The target is a type II toxin-antitoxin system PemK/MazF family toxin from a Marinimicrobia bacterium.

Target sequence: MNCNRWDVVLVKYPFTDPHTIKKRPALVLSTHSIGNNGYAIIMMITTSKATGRNYGDYQLKNWKEAGLLKPSTVKMRFATVNTDIIIKKIGQLQRKDISFLKDIITSFIAH

Starting nanobody, numbered sequentially along the chain: QVQLQESGGGLVQAGGSLRLSCAASGNPFLLRIMGWYRQAPGKEREFVAAIPSEGITRYADSVKGRFTISRDNAKNTVYLQMNSLKPEDTAVYYCASGLGRYWGQGTQVTVSS

Co-folded model of the target and the binder:
Amino acid sequence: MNCNRWDVVLVKYPFTDPHTIKKRPALVLSTHSIGNNGYAIIMMITTSKATGRNYGDYQLKNWKEAGLLKPSTVKMRFATVNTDIIIKKIGQLQRKDISFLKDIITSFIAH
Amino acid sequence: QVQLQESGGGLVQAGGSLRLSCAASGNPFLLRIMGWYRQAPGKEREFVAAIPSEGITRYADSVKGRFTISRDNAKNTVYLQMNSLKPEDTAVYYCASGLGRYWGQGTQVTVSS
Repeated sequence: MNCNRWDVVLVKYPFTDPHTIKKRPALVLSTHSIGNNGYAIIMMITTSKATGRNYGDYQLKNWKEAGLLKPSTVKMRFATVNTDIIIKKIGQLQRKDISFLKDIITSFIAH
Repeated sequence: QVQLQESGGGLVQAGGSLRLSCAASGNPFLLRIMGWYRQAPGKEREFVAAIPSEGITRYADSVKGRFTISRDNAKNTVYLQMNSLKPEDTAVYYCASGLGRYWGQGTQVTVSS
């Protein structure tokens, strides 16, 4: 699966269950290759009705334009995954959300 | 860590204008996204406006079209231009960084009818 930074994708979940039929949205931050294997660094996306506001949570302004069906929040939950668990691209973040999220990620890591 | 110092608050008649300033210093990675929040007596602090290091600013619906956030990166200063002020805008205004983790001491804005 080819994907690009800021793509919104569906991923198999949990990542450690090769037989899972569960799917979750995630945000692609970067991709890289090691040998013939593709990897992506992703961030988990939840609905904004999910409980608990954690430091760094970012409510997407343009969630519909990004391909999501409900108001959604990008969590500061990072993972490196093999791209074979990425099922499909469903959209891409919009410019306003990208601008804020870049600075939020930076502040979260510097915290 | 960061240091934030607000200024420019005061008493103003409804319909008037004020410009708040926030002088900022400290860890530059914590100063990339900056914002303003406000707190009226007996209420929780609420979001007013935010500005990323580059890109489009964001506003609370209650202030859109009346307030403008801007920044001068050379001076490490963030501004809030407040126009068409209403009594409902009366609050202590706080400059914030680090996703709201670091706050200044606040500046009082009072809008009289």

All structures and binding outcomes described here come from computation, not from experiment.

## Variant 1: N27K

The swap N27K places lysine in the binder's CDR1, where Asn27 only grazes target Ala110. The variant scores below the starting design, which remains the baseline. The model no longer places the nanobody with confidence, an effect that so faint an original contact does not explain.

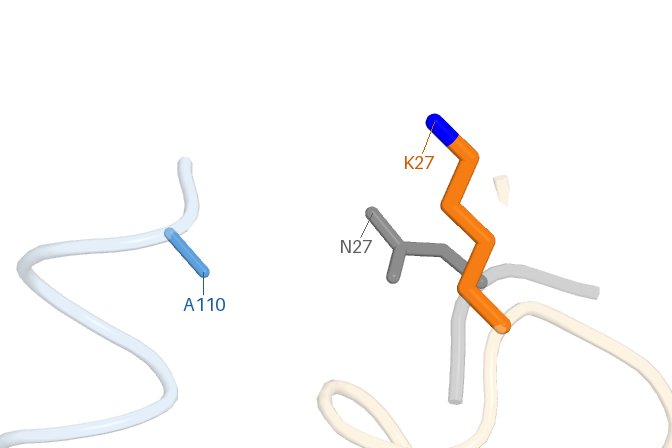
N27K beside target Ala110, with the old side chain in gray, the new one in orange and the target in blue. Here and below, any dashes link polar atoms that lie close in one sampled model; the text counts only contacts that most of the models share.

## Variant 2: F29R

Binder Phe29, also in CDR1, rests against target Thr106 and Ala110 and makes a backbone hydrogen bond to Ser107. With F29R, the nanobody is predicted to bind more weakly than the baseline, and the swap is dropped. No reliable binding mode emerges. A flexible, charged arginine probably suits these small helix side chains less well than a nonpolar ring does.

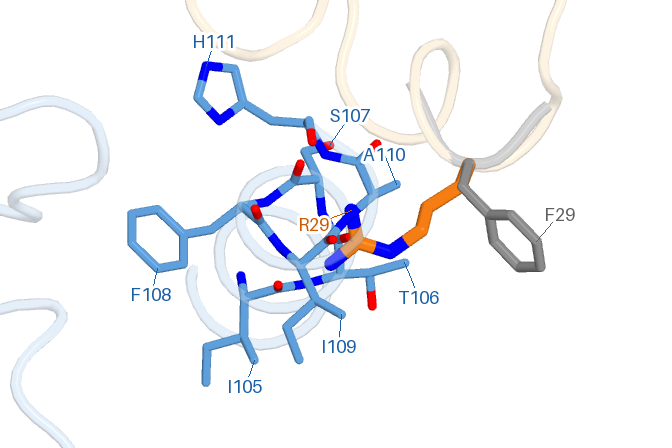
F29R laid onto the earlier design's pose, with target residues Ile105 through His111.

## Variant 3: I56D

I56D puts an acid in place of CDR2 residue Ile56, which lies against target Arg95 and Lys96. This variant comes out ahead in the prediction and becomes the baseline. Asp56 keeps only the Lys96 contact, while binder Leu30 gains one with target Ser107. A negative side chain plausibly suits this basic patch better than a hydrocarbon, although no salt bridge appears.

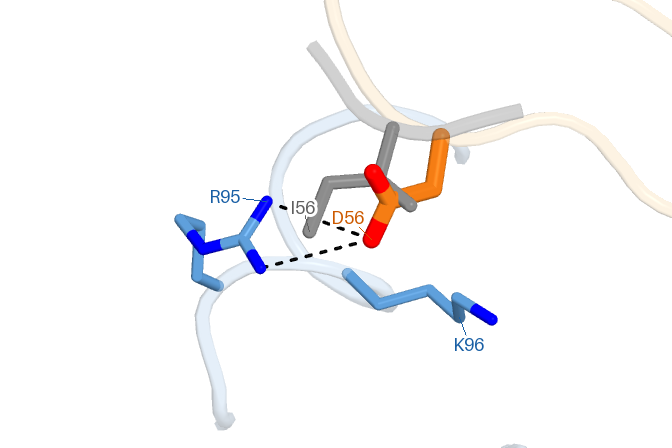
I56D with target Arg95 and Lys96.

## Variant 4: S53W

Ser53 in CDR2 hydrogen-bonds to target Asp103 through both backbone and side chain, and S53W replaces it with bulky tryptophan. The variant scores about level with the baseline and is not adopted. Trp53 retains just the backbone bond, which suggests that the site has room for a large residue and can do without the hydroxyl.

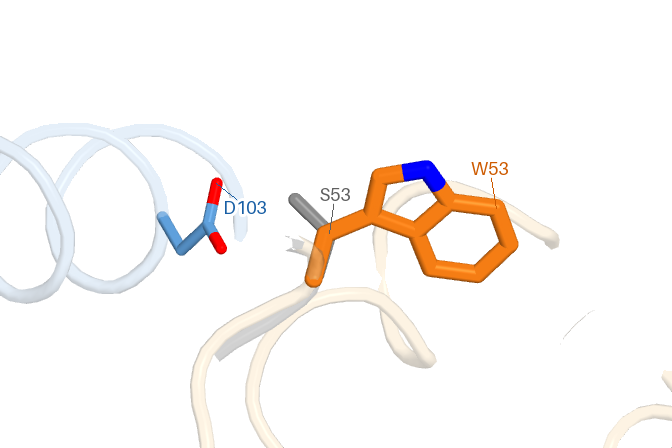
S53W next to target Asp103.

## Variant 5: L99F

In CDR3, L99F substitutes an aromatic ring for Leu99, which contacts target Tyr55, Ile104, Ser107 and Phe108. The resulting design is predicted to bind more tightly and takes over as the baseline, carrying I56D/L99F.

Binder Phe99 stays on target Ile104 but exchanges the other partners for Gly56 and Tyr58 in a target loop. Elsewhere, binder Thr57 gains a backbone hydrogen bond to target Lys96. The flat ring may fit better between helix and loop, and the new bond hints at a small shift in how the nanobody sits.

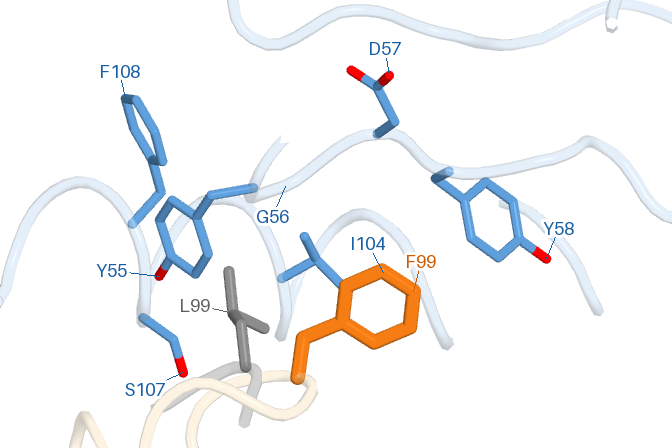
L99F among target Tyr55, Gly56, Tyr58, Ile104, Ser107 and Phe108.

## Variant 6: Y102D

Binder Tyr102, at the end of CDR3, makes only glancing contact with target His111. Y102D leaves the prediction essentially unchanged, so the baseline stands. Asp102 is just as marginal a neighbor of His111, and binder Phe99 loses its contact with target Gly56. The position seems too peripheral for its chemistry to matter much.

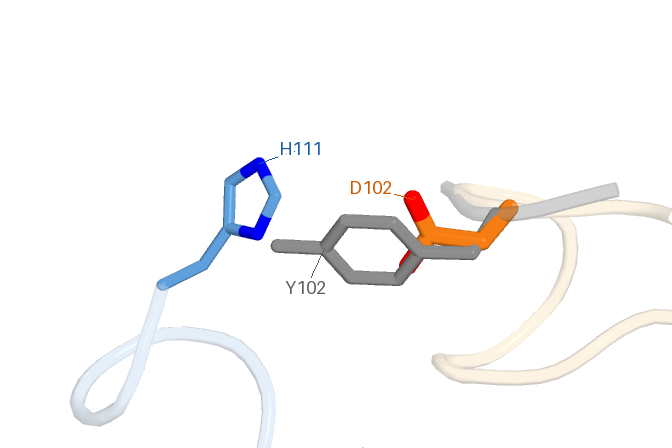
Y102D near target His111.

## Variant 7: D56N

D56N converts binder Asp56, which lies against target Lys96, into its neutral amide. By the model, this variant is far less likely to bind, and Asp56 is kept. The complex has no dependable predicted arrangement. Because the two side chains are nearly the same shape, loss of negative charge beside the lysine is the likely cause. That cannot be the whole explanation, since the uncharged Ile56 did support a modelled interface in the starting design.

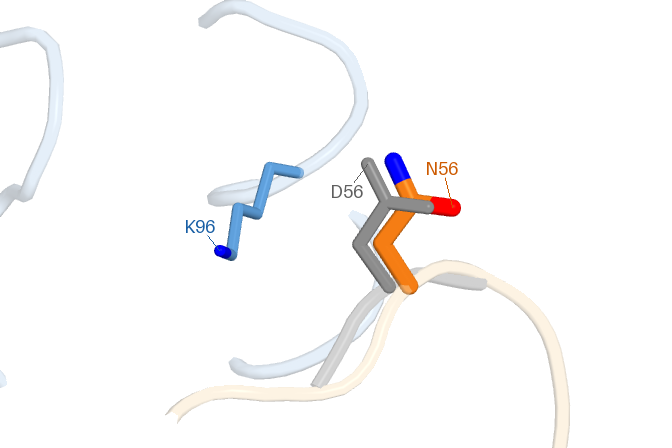
D56N alongside target Lys96.

## Variant 8: A50S

Ala50 in CDR2 sits against target Phe100, and A50S adds a hydroxyl to its methyl group. The variant scores far below the baseline and is discarded. Its placement on the target is uncertain, so new contacts cannot be read. One plausible cost is that a polar group must shed water next to the phenyl ring without finding a good hydrogen-bond partner.

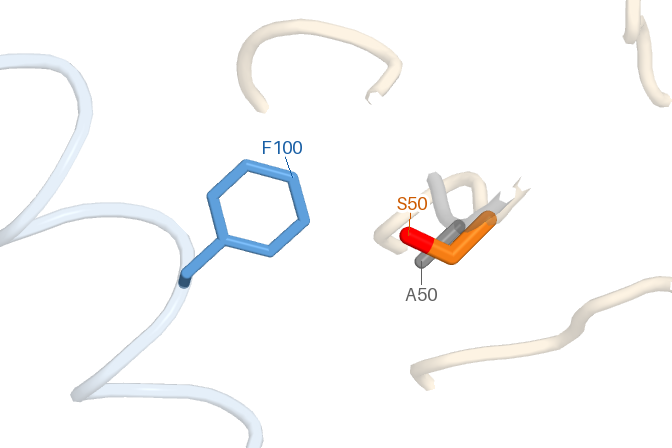
A50S with target Phe100.

## Variant 9: R32H

R32H alters CDR1 residue Arg32, which forms a salt bridge with target Asp103 and lies along both that residue and Thr106. Binding is predicted to be much weaker, so arginine stays. The model settles on no trustworthy complex. Histidine is shorter and mostly uncharged at neutral pH, and it probably cannot replace the ion pair.

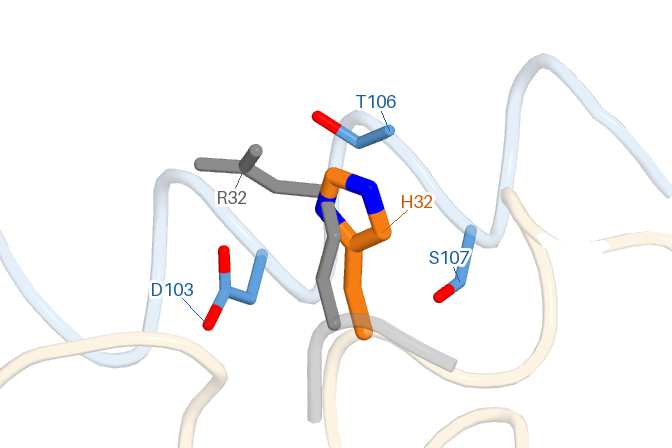
R32H with target Asp103, Thr106 and Ser107.

## Variant 10: S53G

S53G removes the side chain of binder Ser53, whose hydroxyl and backbone both bond to target Asp103. The variant falls behind the baseline in the prediction and is set aside. Gly53 keeps the backbone bond alone. Tryptophan gave up the same hydroxyl without penalty, so the missing bond is an insufficient explanation. Glycine may instead leave CDR2 too flexible.

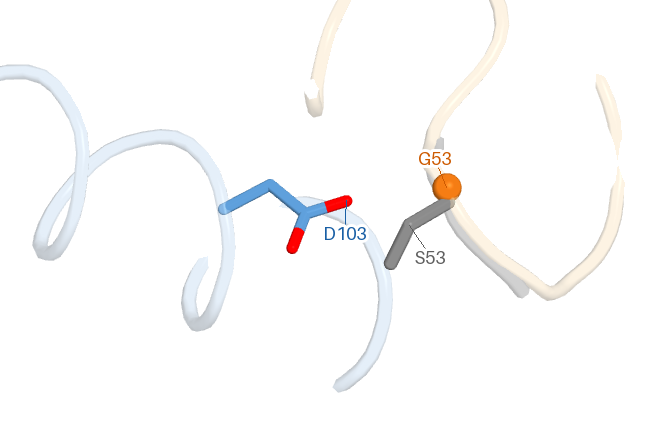
S53G beside target Asp103.

## Variant 11: F29N

In the current baseline, binder Phe29 touches target Thr106 and makes its backbone hydrogen bond to Ser107. F29N, which introduces a small amide, scores below that baseline and is not retained. Asn29 preserves both interactions, so the contacts do not account for the drop. Together with the arginine result, it suggests that this site prefers a broad nonpolar side chain.

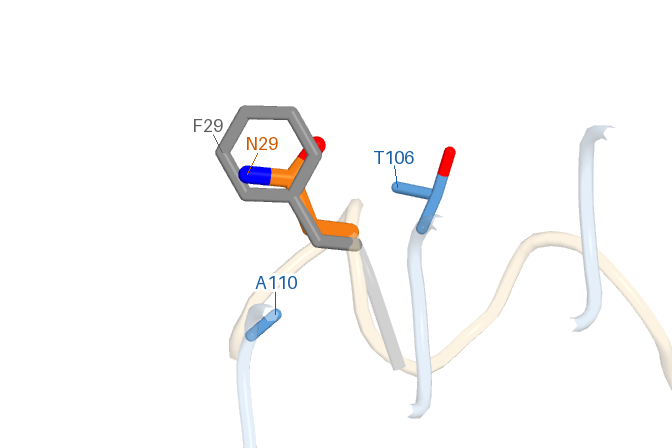
F29N with target Thr106 and Ala110.

## Variant 12: P52S

Pro52 in CDR2 rests on target Ser99 and Phe100, and P52S trades its rigid ring for a small polar side chain. The variant comes out far ahead in the prediction, making I56D/L99F/P52S the baseline.

Ser52 keeps both contacts and adds a hydrogen bond to target Ser99. Binder Glu54 and Asp56 now also hydrogen-bond to that serine, and Asp56 settles against it. Proline has no hydrogen-bond donor and restricts the backbone, so replacing it likely both supplies a bonding group and lets the loop gather around Ser99.

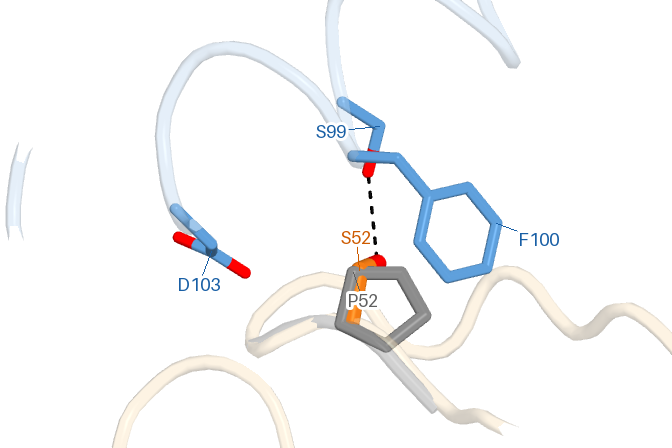
P52S with target Ser99, Phe100 and Asp103.

## Variant 13: E54F

E54F replaces binder Glu54, which hydrogen-bonds to target Ser99 and forms a salt bridge with Lys102. The model rates this variant less likely to bind than the baseline, and glutamate remains. Phe54 leans on the same two residues but makes neither polar interaction. Nonpolar contact apparently does not make up for the lost hydrogen bond and charge pairing, even with binder Phe29 now reaching target Ala110.

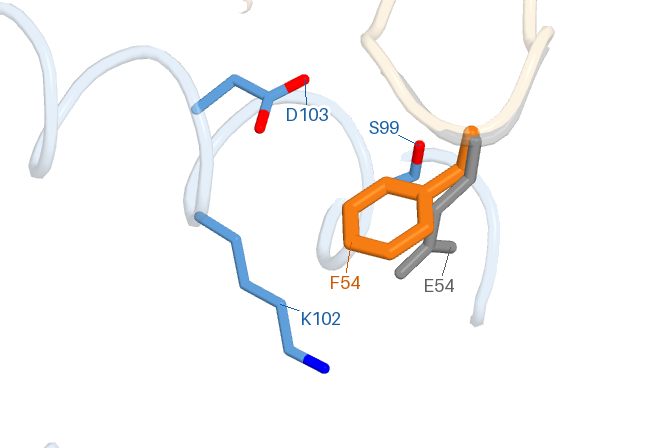
E54F near target Ser99, Lys102 and Asp103.

## Variant 14: R58S

Binder Arg58 in CDR2 hydrogen-bonds to target Tyr58 and the backbone of Gln59, and it lies against Lys61 and Phe100. Shortening it with R58S gives about the same score, and the baseline is unchanged. Ser58 still touches Phe100 and now hydrogen-bonds to Lys61. That bond, along with the removal of a positive charge near the lysine, may offset the lost interactions.

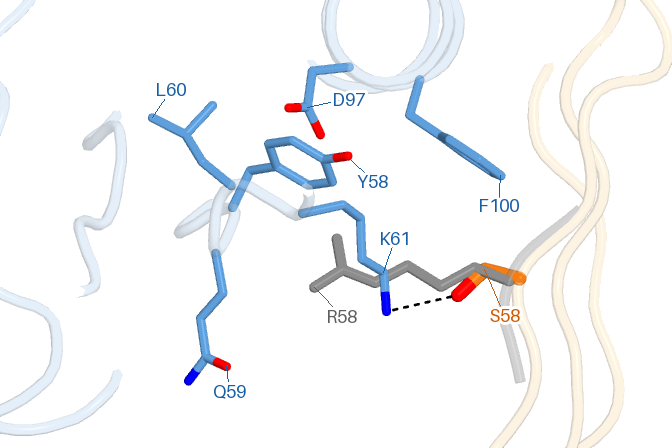
R58S among target Tyr58, Gln59, Lys61 and Phe100.

## Variant 15: Y102F

Y102F takes the hydroxyl from binder Tyr102, which in this baseline hydrogen-bonds to target His111. The variant is predicted to bind about as tightly and is not carried forward. Phe102 rests against His111 without the bond, and binder Phe29 picks up target Ala110. As with aspartate earlier, the side chain's identity appears to count for little here.

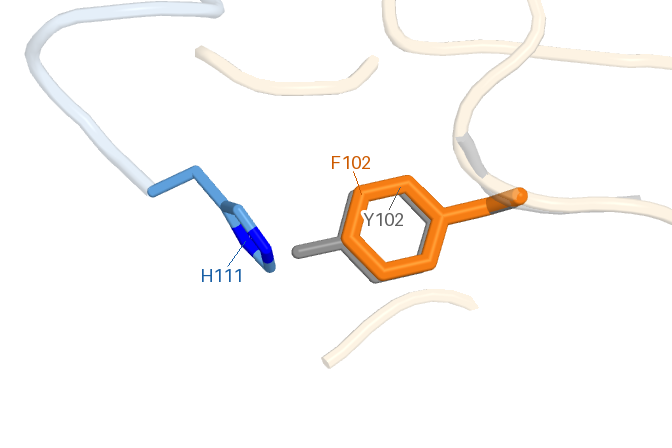
Y102F next to target His111.

## Variant 16: L30I

Leu30 in CDR1 contacts target Ala110, and L30I moves its branch point closer to the backbone. The prediction puts this variant neither ahead nor behind, so leucine stays. Ile30 only skims target Ser107 and Ala110. Binder Phe29 loses its backbone bond to Ser107 but gains contact with Ala110, and binder Phe99 reaches target Tyr58. These small rearrangements may cancel out.

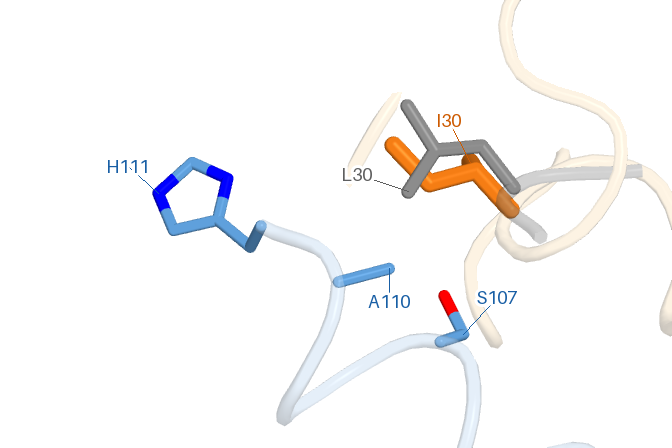
L30I with target Ser107, Ala110 and His111.

## Variant 17: R101Q

R101Q neutralizes CDR3 residue Arg101, which lies against target Tyr55 and His111 and hydrogen-bonds to the histidine. By the model, the variant is about as likely to bind as the baseline, which is retained. Gln101 touches both residues without the hydrogen bond, and binder Phe29 gains contact with target Ala110. Neither the charge nor the bond seems essential.

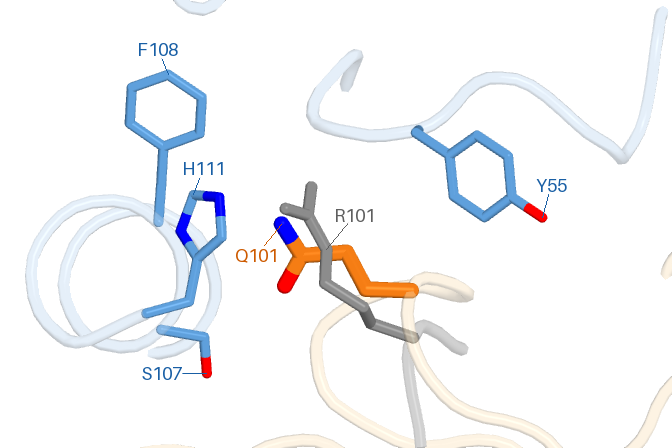
R101Q with target Tyr55, Ser107, Phe108 and His111.

## Final design

The best design carries P52S/I56D/L99F. It scores far above the starting nanobody, and its interface is predicted with confidence.

Final sequence: QVQLQESGGGLVQAGGSLRLSCAASGNPFLLRIMGWYRQAPGKEREFVAAISSEGDTRYADSVKGRFTISRDNAKNTVYLQMNSLKPEDTAVYYCASGFGRYWGQGTQVTVSS

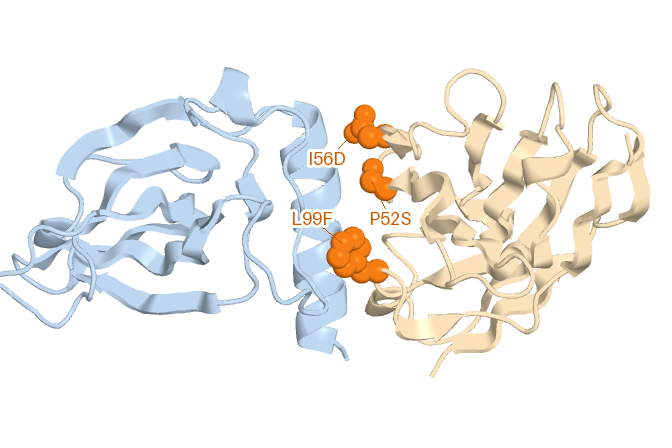
The whole final complex, with the target in pale blue, the binder in pale orange and the side chains changed by P52S/I56D/L99F as orange spheres.

## What the target wants from a binder

The predictions favor a binder that follows the changing chemistry of the target's helical stretch from Lys96 to Ala110. Its polar groups are met by binder Ser52, Glu54 and Asp56 around target Ser99, with the two acids also facing Lys102 and Lys96, respectively. Target Asp103 is best served by the long, positive side chain of binder Arg32, alongside a backbone hydrogen bond from position 53.

On the nonpolar surfaces, the model prefers alanine at binder position 50 near target Phe100, phenylalanine at 99 against Ile104, and phenylalanine at 29 over Thr106. Binder Ile33 also covers target Phe100 and Ile104, but it is untested. Binder positions 30, 58, 101 and 102 tolerate the swaps tried, even when hydrogen bonds disappear, and position 53 accepts tryptophan.

The swaps most strongly disfavored in the predictions are R32H, A50S and D56N, although the last two look conservative. Polar or charged replacements for binder Phe29, glycine at 53, phenylalanine at 54 and lysine at 27 are also predicted to weaken binding.